Antibody substitutions against a Bacillaceae GNAT acetyltransferase domain protein

The surface this antibody Fv covers is one face of a helix, together with nearby strands and loops, on an acetyltransferase (GNAT) domain-containing protein from Bacillaceae. All structures and binding outcomes here are computed predictions, and none comes from an experiment.

Target sequence: MDEITVAQMTFEEISPIVPYVIKGRMRVRNTENTIWFGAKLGDEIVGVVSCVLRRSYVYYNSDFVRKEYRKKGIYARLFEERDKFVLTLNRDLIKAKCTPNSLNHYLKNGFVATAKGRSLTPVERRI

Starting design: VH: QVQLVQSGAEVKKPGASVKVSCKAFGYTFTYQLIHWVRQAPGQGLEWVGWIFLYSGFTNYAQKFQGRVTMTRDTSISTAYMELSRLRSDDTAVYYCARLPGGRSRTYIWGQGTMVTVSS VL: DIQMTQSPSSVSASVGDRVTIACRASESIEDYLNWYQQRPGKAPQLLIYAASRLQSGVPSRFSGSGSGTDFTLTINSLQPEDFATYYCQQDVDMKLTFGGGTKLEIK

In silico complex, binder last:
Amino acid sequence: MDEITVAQMTFEEISPIVPYVIKGRMRVRNTENTIWFGAKLGDEIVGVVSCVLRRSYVYYNSDFVRKEYRKKGIYARLFEERDKFVLTLNRDLIKAKCTPNSLNHYLKNGFVATAKGRSLTPVERRI
Amino acid sequence: QVQLVQSGAEVKKPGASVKVSCKAFGYTFTYQLIHWVRQAPGQGLEWVGWIFLYSGFTNYAQKFQGRVTMTRDTSISTAYMELSRLRSDDTAVYYCARLPGGRSRTYIWGQGTMVTVSS
Amino acid sequence: DIQMTQSPSSVSASVGDRVTIACRASESIEDYLNWYQQRPGKAPQLLIYAASRLQSGVPSRFSGSGSGTDFTLTINSLQPEDFATYYCQQDVDMKLTFGGGTKLEIK
Repeated sequence: MDEITVAQMTFEEISPIVPYVIKGRMRVRNTENTIWFGAKLGDEIVGVVSCVLRRSYVYYNSDFVRKEYRKKGIYARLFEERDKFVLTLNRDLIKAKCTPNSLNHYLKNGFVATAKGRSLTPVERRI
Repeated sequence: QVQLVQSGAEVKKPGASVKVSCKAFGYTFTYQLIHWVRQAPGQGLEWVGWIFLYSGFTNYAQKFQGRVTMTRDTSISTAYMELSRLRSDDTAVYYCARLPGGRSRTYIWGQGTMVTVSS
Repeated sequence: DIQMTQSPSSVSASVGDRVTIACRASESIEDYLNWYQQRPGKAPQLLIYAASRLQSGVPSRFSGSGSGTDFTLTINSLQPEDFATYYCQQDVDMKLTFGGGTKLEIK
């Protein structure tokens, strides 16, 4: 049985998921300061998260799991892998803008809402 | 207290390779970003790259692309830096360094490893 | 990539003098700036972190200031043990980029 593996990846390695992310009405931005984490089933990329190193904080971004693979704990594993990397950095603040689908997971992981957004809820966690 | 202990001095000929180790001691997690920095005699400090010990993911300074390989053994909390096709101007003290984690802004440095490249 | 420019490259001074050393980043690094001292034949040692915070055990005659792109290390009332080379270092981008160093020599 193929198991789902979760690991830090290059943009090139996660890029097969980009059409699915765009179809889900999310932007994909790759910069020098973007670190990617992917979930694979065999050779297939089924989920992604990213973090972006900014001057005053780390920005969590690109949280996406393909519809067929949701509710299997993949998102939680991706979230944890990103957290492990970010804790090695010299930032003490993490920010994100959550969709309704992601907000509860952020709150469970110690993030707090900082404002009421229209479609996205800004959240942050101080380390 | 976390310490970084490096392998001993090396003498190499041009064209050879060298592999330097950096072992973390004390209460540490495998979730560490280990930097490598070198200093040629009479020269300044030069960043070589980093490795994330947990994932093995690396980022190298442009100057060292194609000649440096950083690896690790997570079971013994040890990072390695290998530099190939050595030249005399690779003679330097090689340091590893890390942040303790979280809010820290202060790096912990290994004691340094002298690598001498001479014919 | 971020470049760090350090000046002067060397300075001659006498015991008791005040010395300032400048460090400039090619783009804003906020306060992600460290200062190191390196005595001859020794490994570098941290003096100042977060641009202005004194490392434990470092004498109060050392001070750091600045943010953004322009930073200064000041040594008040030089002592014989202060004749060394000084480096600034940034880490805003997960890279350790050093200035070229400033050698402080006795006059």

Antibody residues are marked heavy or light and numbered sequentially along each chain. Each variant is made from and compared with the working design, the best so far, which is initially the starting design.

Problem: Light Y32 hydrogen-bonds to the backbone of target R55 and rests against N90 and R91, while light V92 contacts target R55 and R91. What does light Y32->T + light V92->W do?

Solution: Predicted binding is much weaker, and no reliable pose emerges. Threonine may be too short or tryptophan too bulky, but their effects cannot be separated.

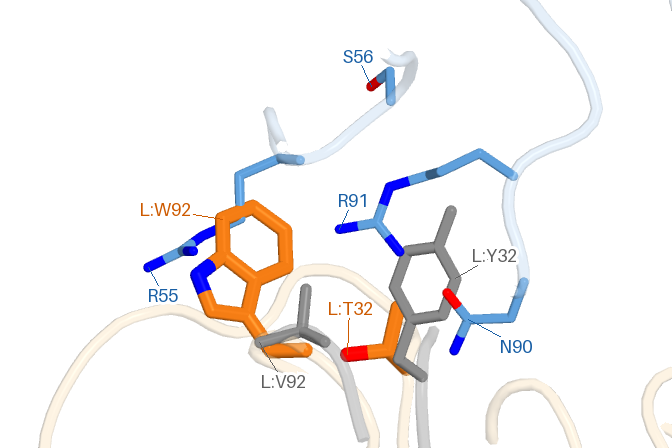
Light Y32->T + light V92->W is overlaid on the earlier pose, with old side chains gray, new ones orange, and target R55, S56, N90 and R91 blue. Each close-up shows one of several predicted models, with close polar atoms joined by dashes; the description keeps to bonds found in a majority of the models.

Problem: Heavy Y31 lies against target K84, and light D91 hydrogen-bonds to target N90 through both backbone and side chain. How does heavy Y31->F + light D91->A fare?

Solution: The pair is computed to be unfavorable, and its placement is uncertain. Alanine cannot make the side-chain hydrogen bond, a plausible cost, although the lost tyrosine hydroxyl could also matter.

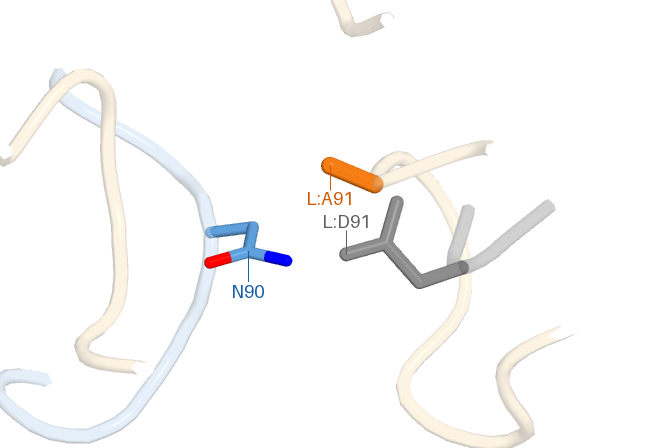
Light D91->A is shown with target N90.

Problem: Heavy Y54 packs against and hydrogen-bonds to target E81 and K84, heavy S104 has no lasting contact, and light V92 meets target R55 and R91. What follows from heavy Y54->L + heavy S104->L + light V92->L?

Solution: A large predicted loss follows, with no dependable pose. Leucine cannot reproduce the tyrosine's hydrogen bonds to the helix, though any of the three substitutions may contribute.

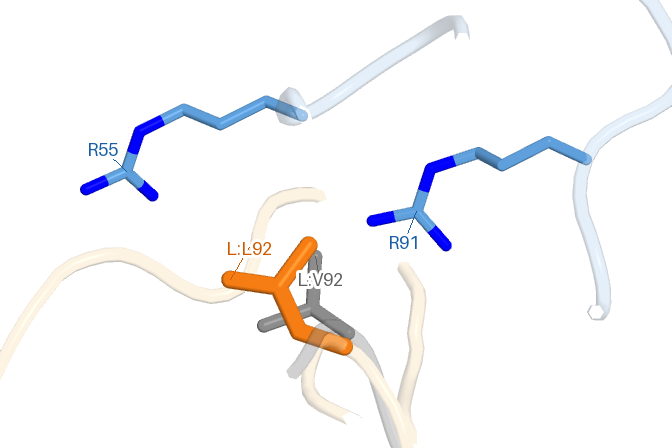
Light V92->L appears beside target R55 and R91.

Problem: Heavy F57, in CDR-H2, lies across target Q8, M9 and T10. What is the effect of heavy F57->Y?

Solution: The predicted effect is strongly negative. The added hydroxyl may lack room or a bonding partner, but without a trustworthy pose the cause remains open.

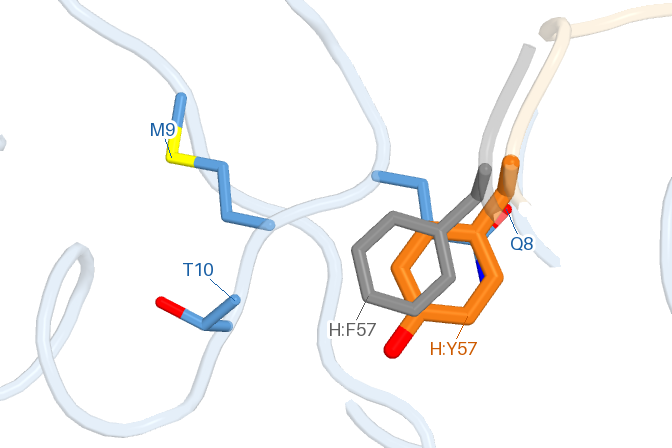
Heavy F57->Y is overlaid on the earlier pose near target Q8, M9 and T10.

Problem: In CDR-H1, heavy Y31 and heavy L33 rest on target K84 and T88, respectively. How does heavy Y31->Q + heavy L33->H compare?

Solution: It is computed to be highly unfavorable, so the starting design remains the working design. The new contacts are uncertain, but these more polar side chains may cover the helix poorly.

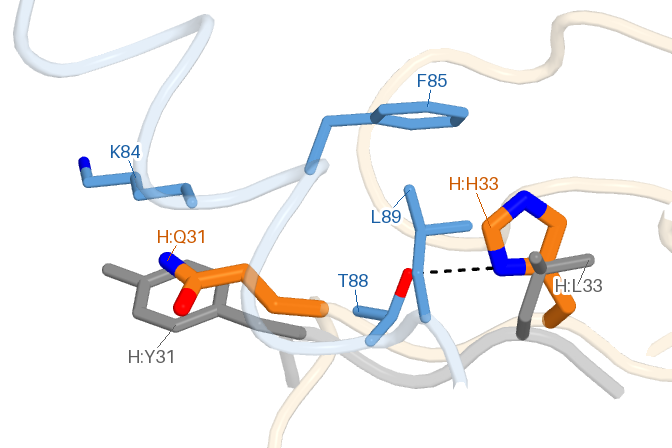
Heavy Y31->Q + heavy L33->H is drawn with target K84, F85, T88 and L89.

Problem: Heavy G102, in CDR-H3, only grazes target L87 and L89. What happens with heavy G102->R?

Solution: Predicted binding is stronger, and the substitution joins the working design. The arginine merely brushes target N90 and R91. Meanwhile, heavy R103 loses its hydrogen bond to target I127, and light V92 and M94 stop packing against target R55 and I35, respectively. These contacts do not explain the gain.

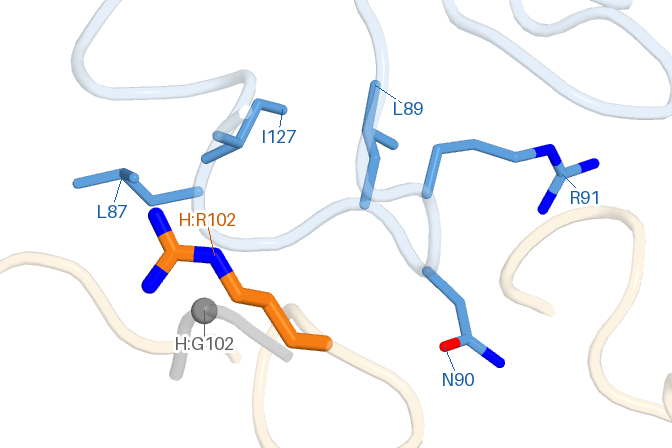
Heavy G102->R is overlaid in the new pose with target L87, L89, N90, R91 and I127.

Problem: Light E30, in CDR-L1, leans on target R55. What does light E30->Q change?

Solution: It brings a predicted gain and is kept. Glutamine retains the packing and hydrogen-bonds to the backbone of target R55, while light Y32 loses its own bond there. Light M94 also picks up target N33 and I35. The amide may help because, unlike a carboxylate, it can donate a hydrogen bond.

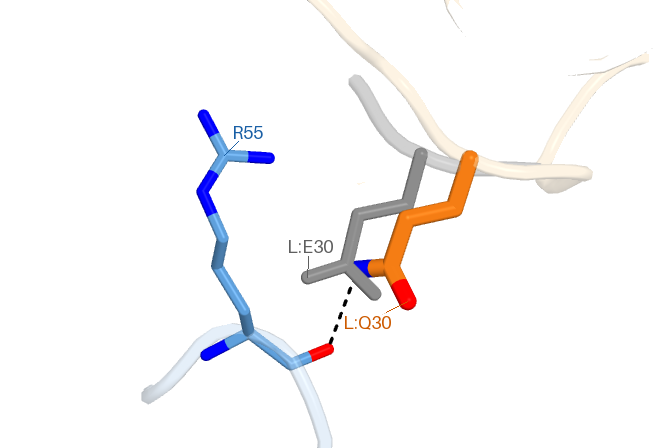
Light E30->Q is shown beside target R55.

Problem: Heavy Y54 spans target E81 and K84 with packing and hydrogen bonds. How does heavy Y54->D fare?

Solution: Predicted binding is far weaker, and the antibody cannot be placed reliably. Aspartate probably lacks the ring's reach and surface, and target E81 may repel it.

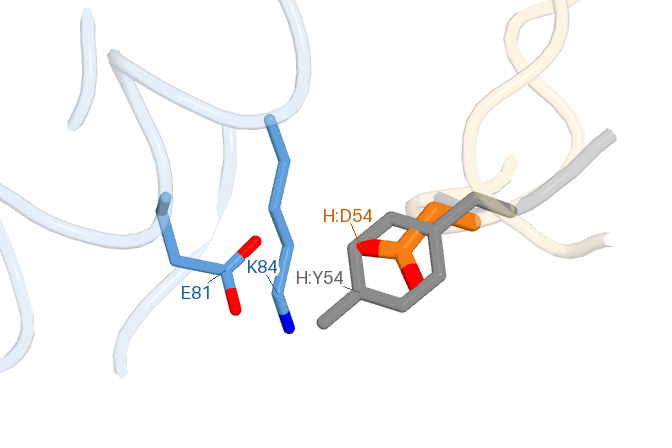
Heavy Y54->D appears with target E81 and K84.

Problem: Heavy Q32 skims target T88, light Q30 packs against target R55 and bonds to its backbone, and light D93 grazes target L53. What comes of heavy Q32->H + light Q30->D + light D93->S?

Solution: The predicted effect is positive, and all three carry forward. Light D30 packs against target R55 and forms a salt bridge with it. Heavy H32 has no stable contact, light S93 still grazes target L53, and heavy F57 loses target M9 and T10. The salt bridge is a plausible contributor, though it is not tested alone.

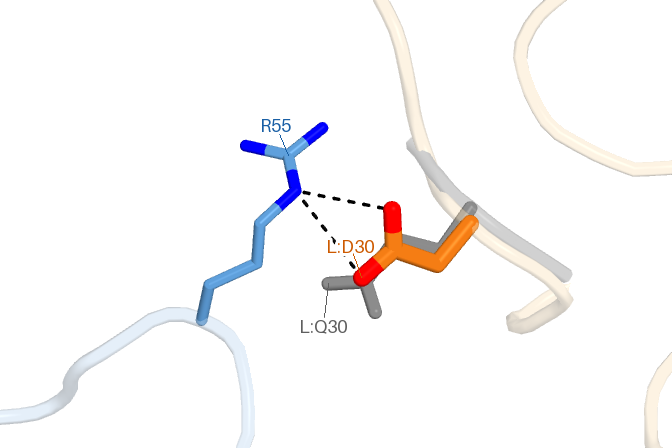
Light Q30->D is drawn next to target R55.

Problem: Light M94, in CDR-L3, sits against target I35 and L89. What does light M94->E do?

Solution: The result is a large predicted loss, with no well-defined pose. Pressing a charge onto this hydrophobic patch probably costs the glutamate its water without offering a partner.

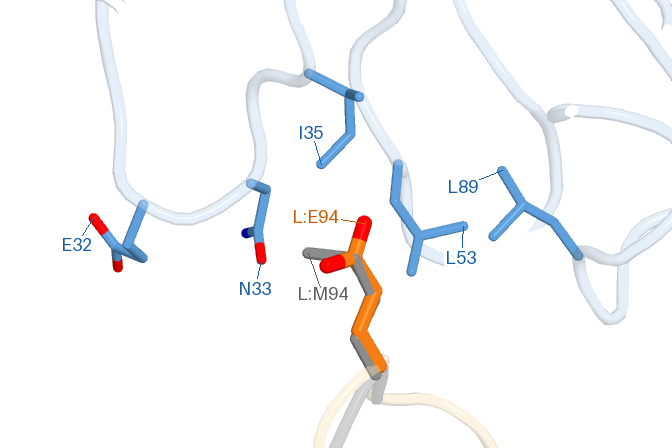
Light M94->E is shown among target E32, N33, I35, L53 and L89.

Problem: Heavy L53 makes no consistent contact, while light M94 touches target I35 and L89. How does heavy L53->P + light M94->L compare?

Solution: The pair is computed to be favorable and enters the working design. Light L94 nestles against target I35 and L53. Heavy P53 has no lasting contact, but heavy F52 gains target K84 and heavy F57 regains target M9 and T10. Heavy Y31 loses target K84, and light S28 loses its backbone bond to target R55. Leucine may suit the hydrophobic patch and proline may steady CDR-H2, but neither can be credited alone.

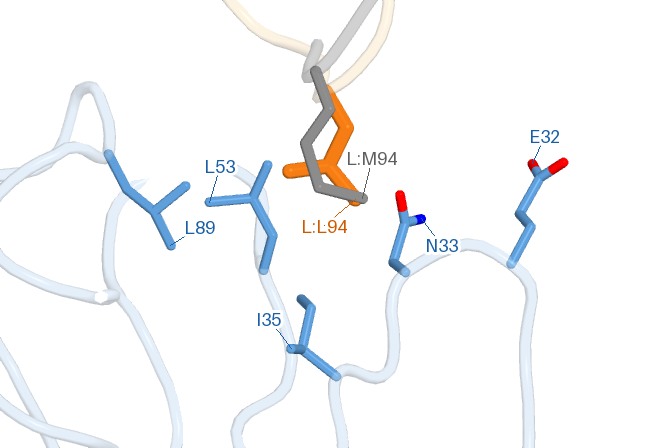
Light M94->L appears among target E32, N33, I35, L53 and L89.

Problem: Heavy Y54 still engages target E81 and K84. Heavy R102 now packs against target N90 and D92 and makes a backbone hydrogen bond to N90, while heavy R103 contacts target L87, R91, D92 and I127. What follows from heavy Y54->G + heavy R102->G + heavy R103->K?

Solution: Predicted binding becomes much weaker. Heavy G54 and K103 hold no steady contacts, and heavy G102 only skims target L89 and N90. Stripping contacts from two loops at once probably accounts for the loss.

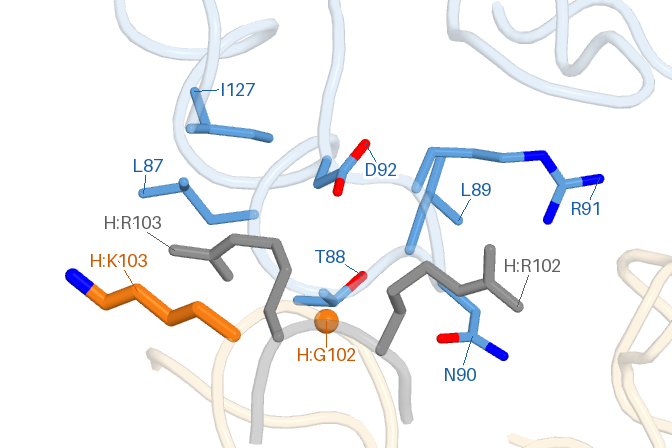
Heavy R102->G + heavy R103->K is drawn with target L87 through D92 and I127.

Problem: Light S93 makes only glancing contact with target L53. What happens with light S93->W?

Solution: Predicted binding is essentially unchanged, so serine stays. Tryptophan spreads over target N33, L53, R54 and R55, and light S28 bonds to target R55 through its backbone instead of its side chain. Extra contact evidently need not improve the prediction.

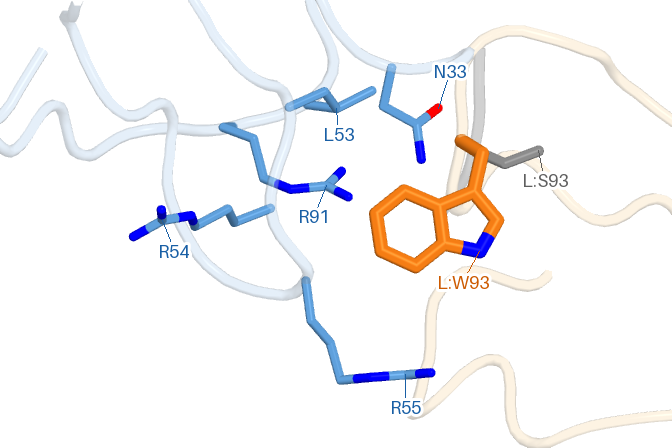
Light S93->W is shown with target N33, L53, R54, R55 and R91.

Problem: Heavy R103 hydrogen-bonds to the backbone of target L87 and lies against L87, R91, D92 and I127. What is the effect of heavy R103->P?

Solution: The predicted effect is negative, and arginine is retained. Proline just reaches target I127, heavy R102 loses target D92, and light L94 loses target I35. Proline likely lacks the length and hydrogen-bond donors this site favors.

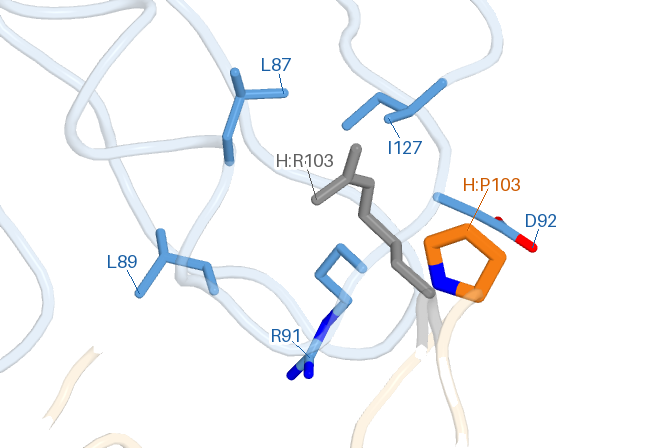
Heavy R103->P appears near target L87, L89, R91, D92 and I127.

The best design overall carries heavy Q32->H + heavy L53->P + heavy G102->R + light E30->D + light D93->S + light M94->L. Its predicted binding is much stronger than that of the starting design, and its interface is modelled with confidence.

Final design: VH: QVQLVQSGAEVKKPGASVKVSCKAFGYTFTYHLIHWVRQAPGQGLEWVGWIFPYSGFTNYAQKFQGRVTMTRDTSISTAYMELSRLRSDDTAVYYCARLPGRRSRTYIWGQGTMVTVSS VL: DIQMTQSPSSVSASVGDRVTIACRASESIDDYLNWYQQRPGKAPQLLIYAASRLQSGVPSRFSGSGSGTDFTLTINSLQPEDFATYYCQQDVSLKLTFGGGTKLEIK

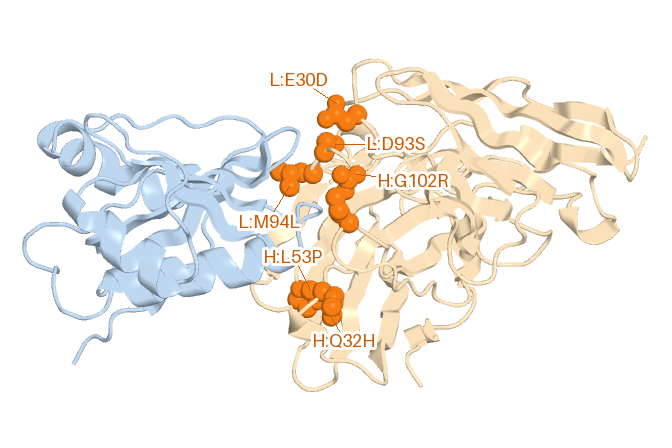
The final complex shows the target in pale blue and the antibody in pale orange, with side chains that differ from the start as orange spheres.

Around the target's helix, the predictions favor aromatic and hydrophobic cover: heavy Y54 bonding to target E81 and K84, heavy W50 and F52 on target F85, and heavy L33 on target T88. Beside them, heavy position 57 favors phenylalanine over tyrosine against target Q8, M9 and T10.

Near target N90, R91 and D92, they favor arginines at heavy 102 and 103, alongside the retained light Y32, D91 and V92. Target R55 pairs with a short acidic side chain at light 30, and target I35 and L53 with a hydrophobic one, leucine, at light 94.

The predictions argue against an acid at heavy 54 or light 94 and against proline at heavy 103. Shrinking light Y32 or D91, enlarging light V92, or making heavy Y31 and L33 more polar also looks risky, though that evidence comes only from combined substitutions.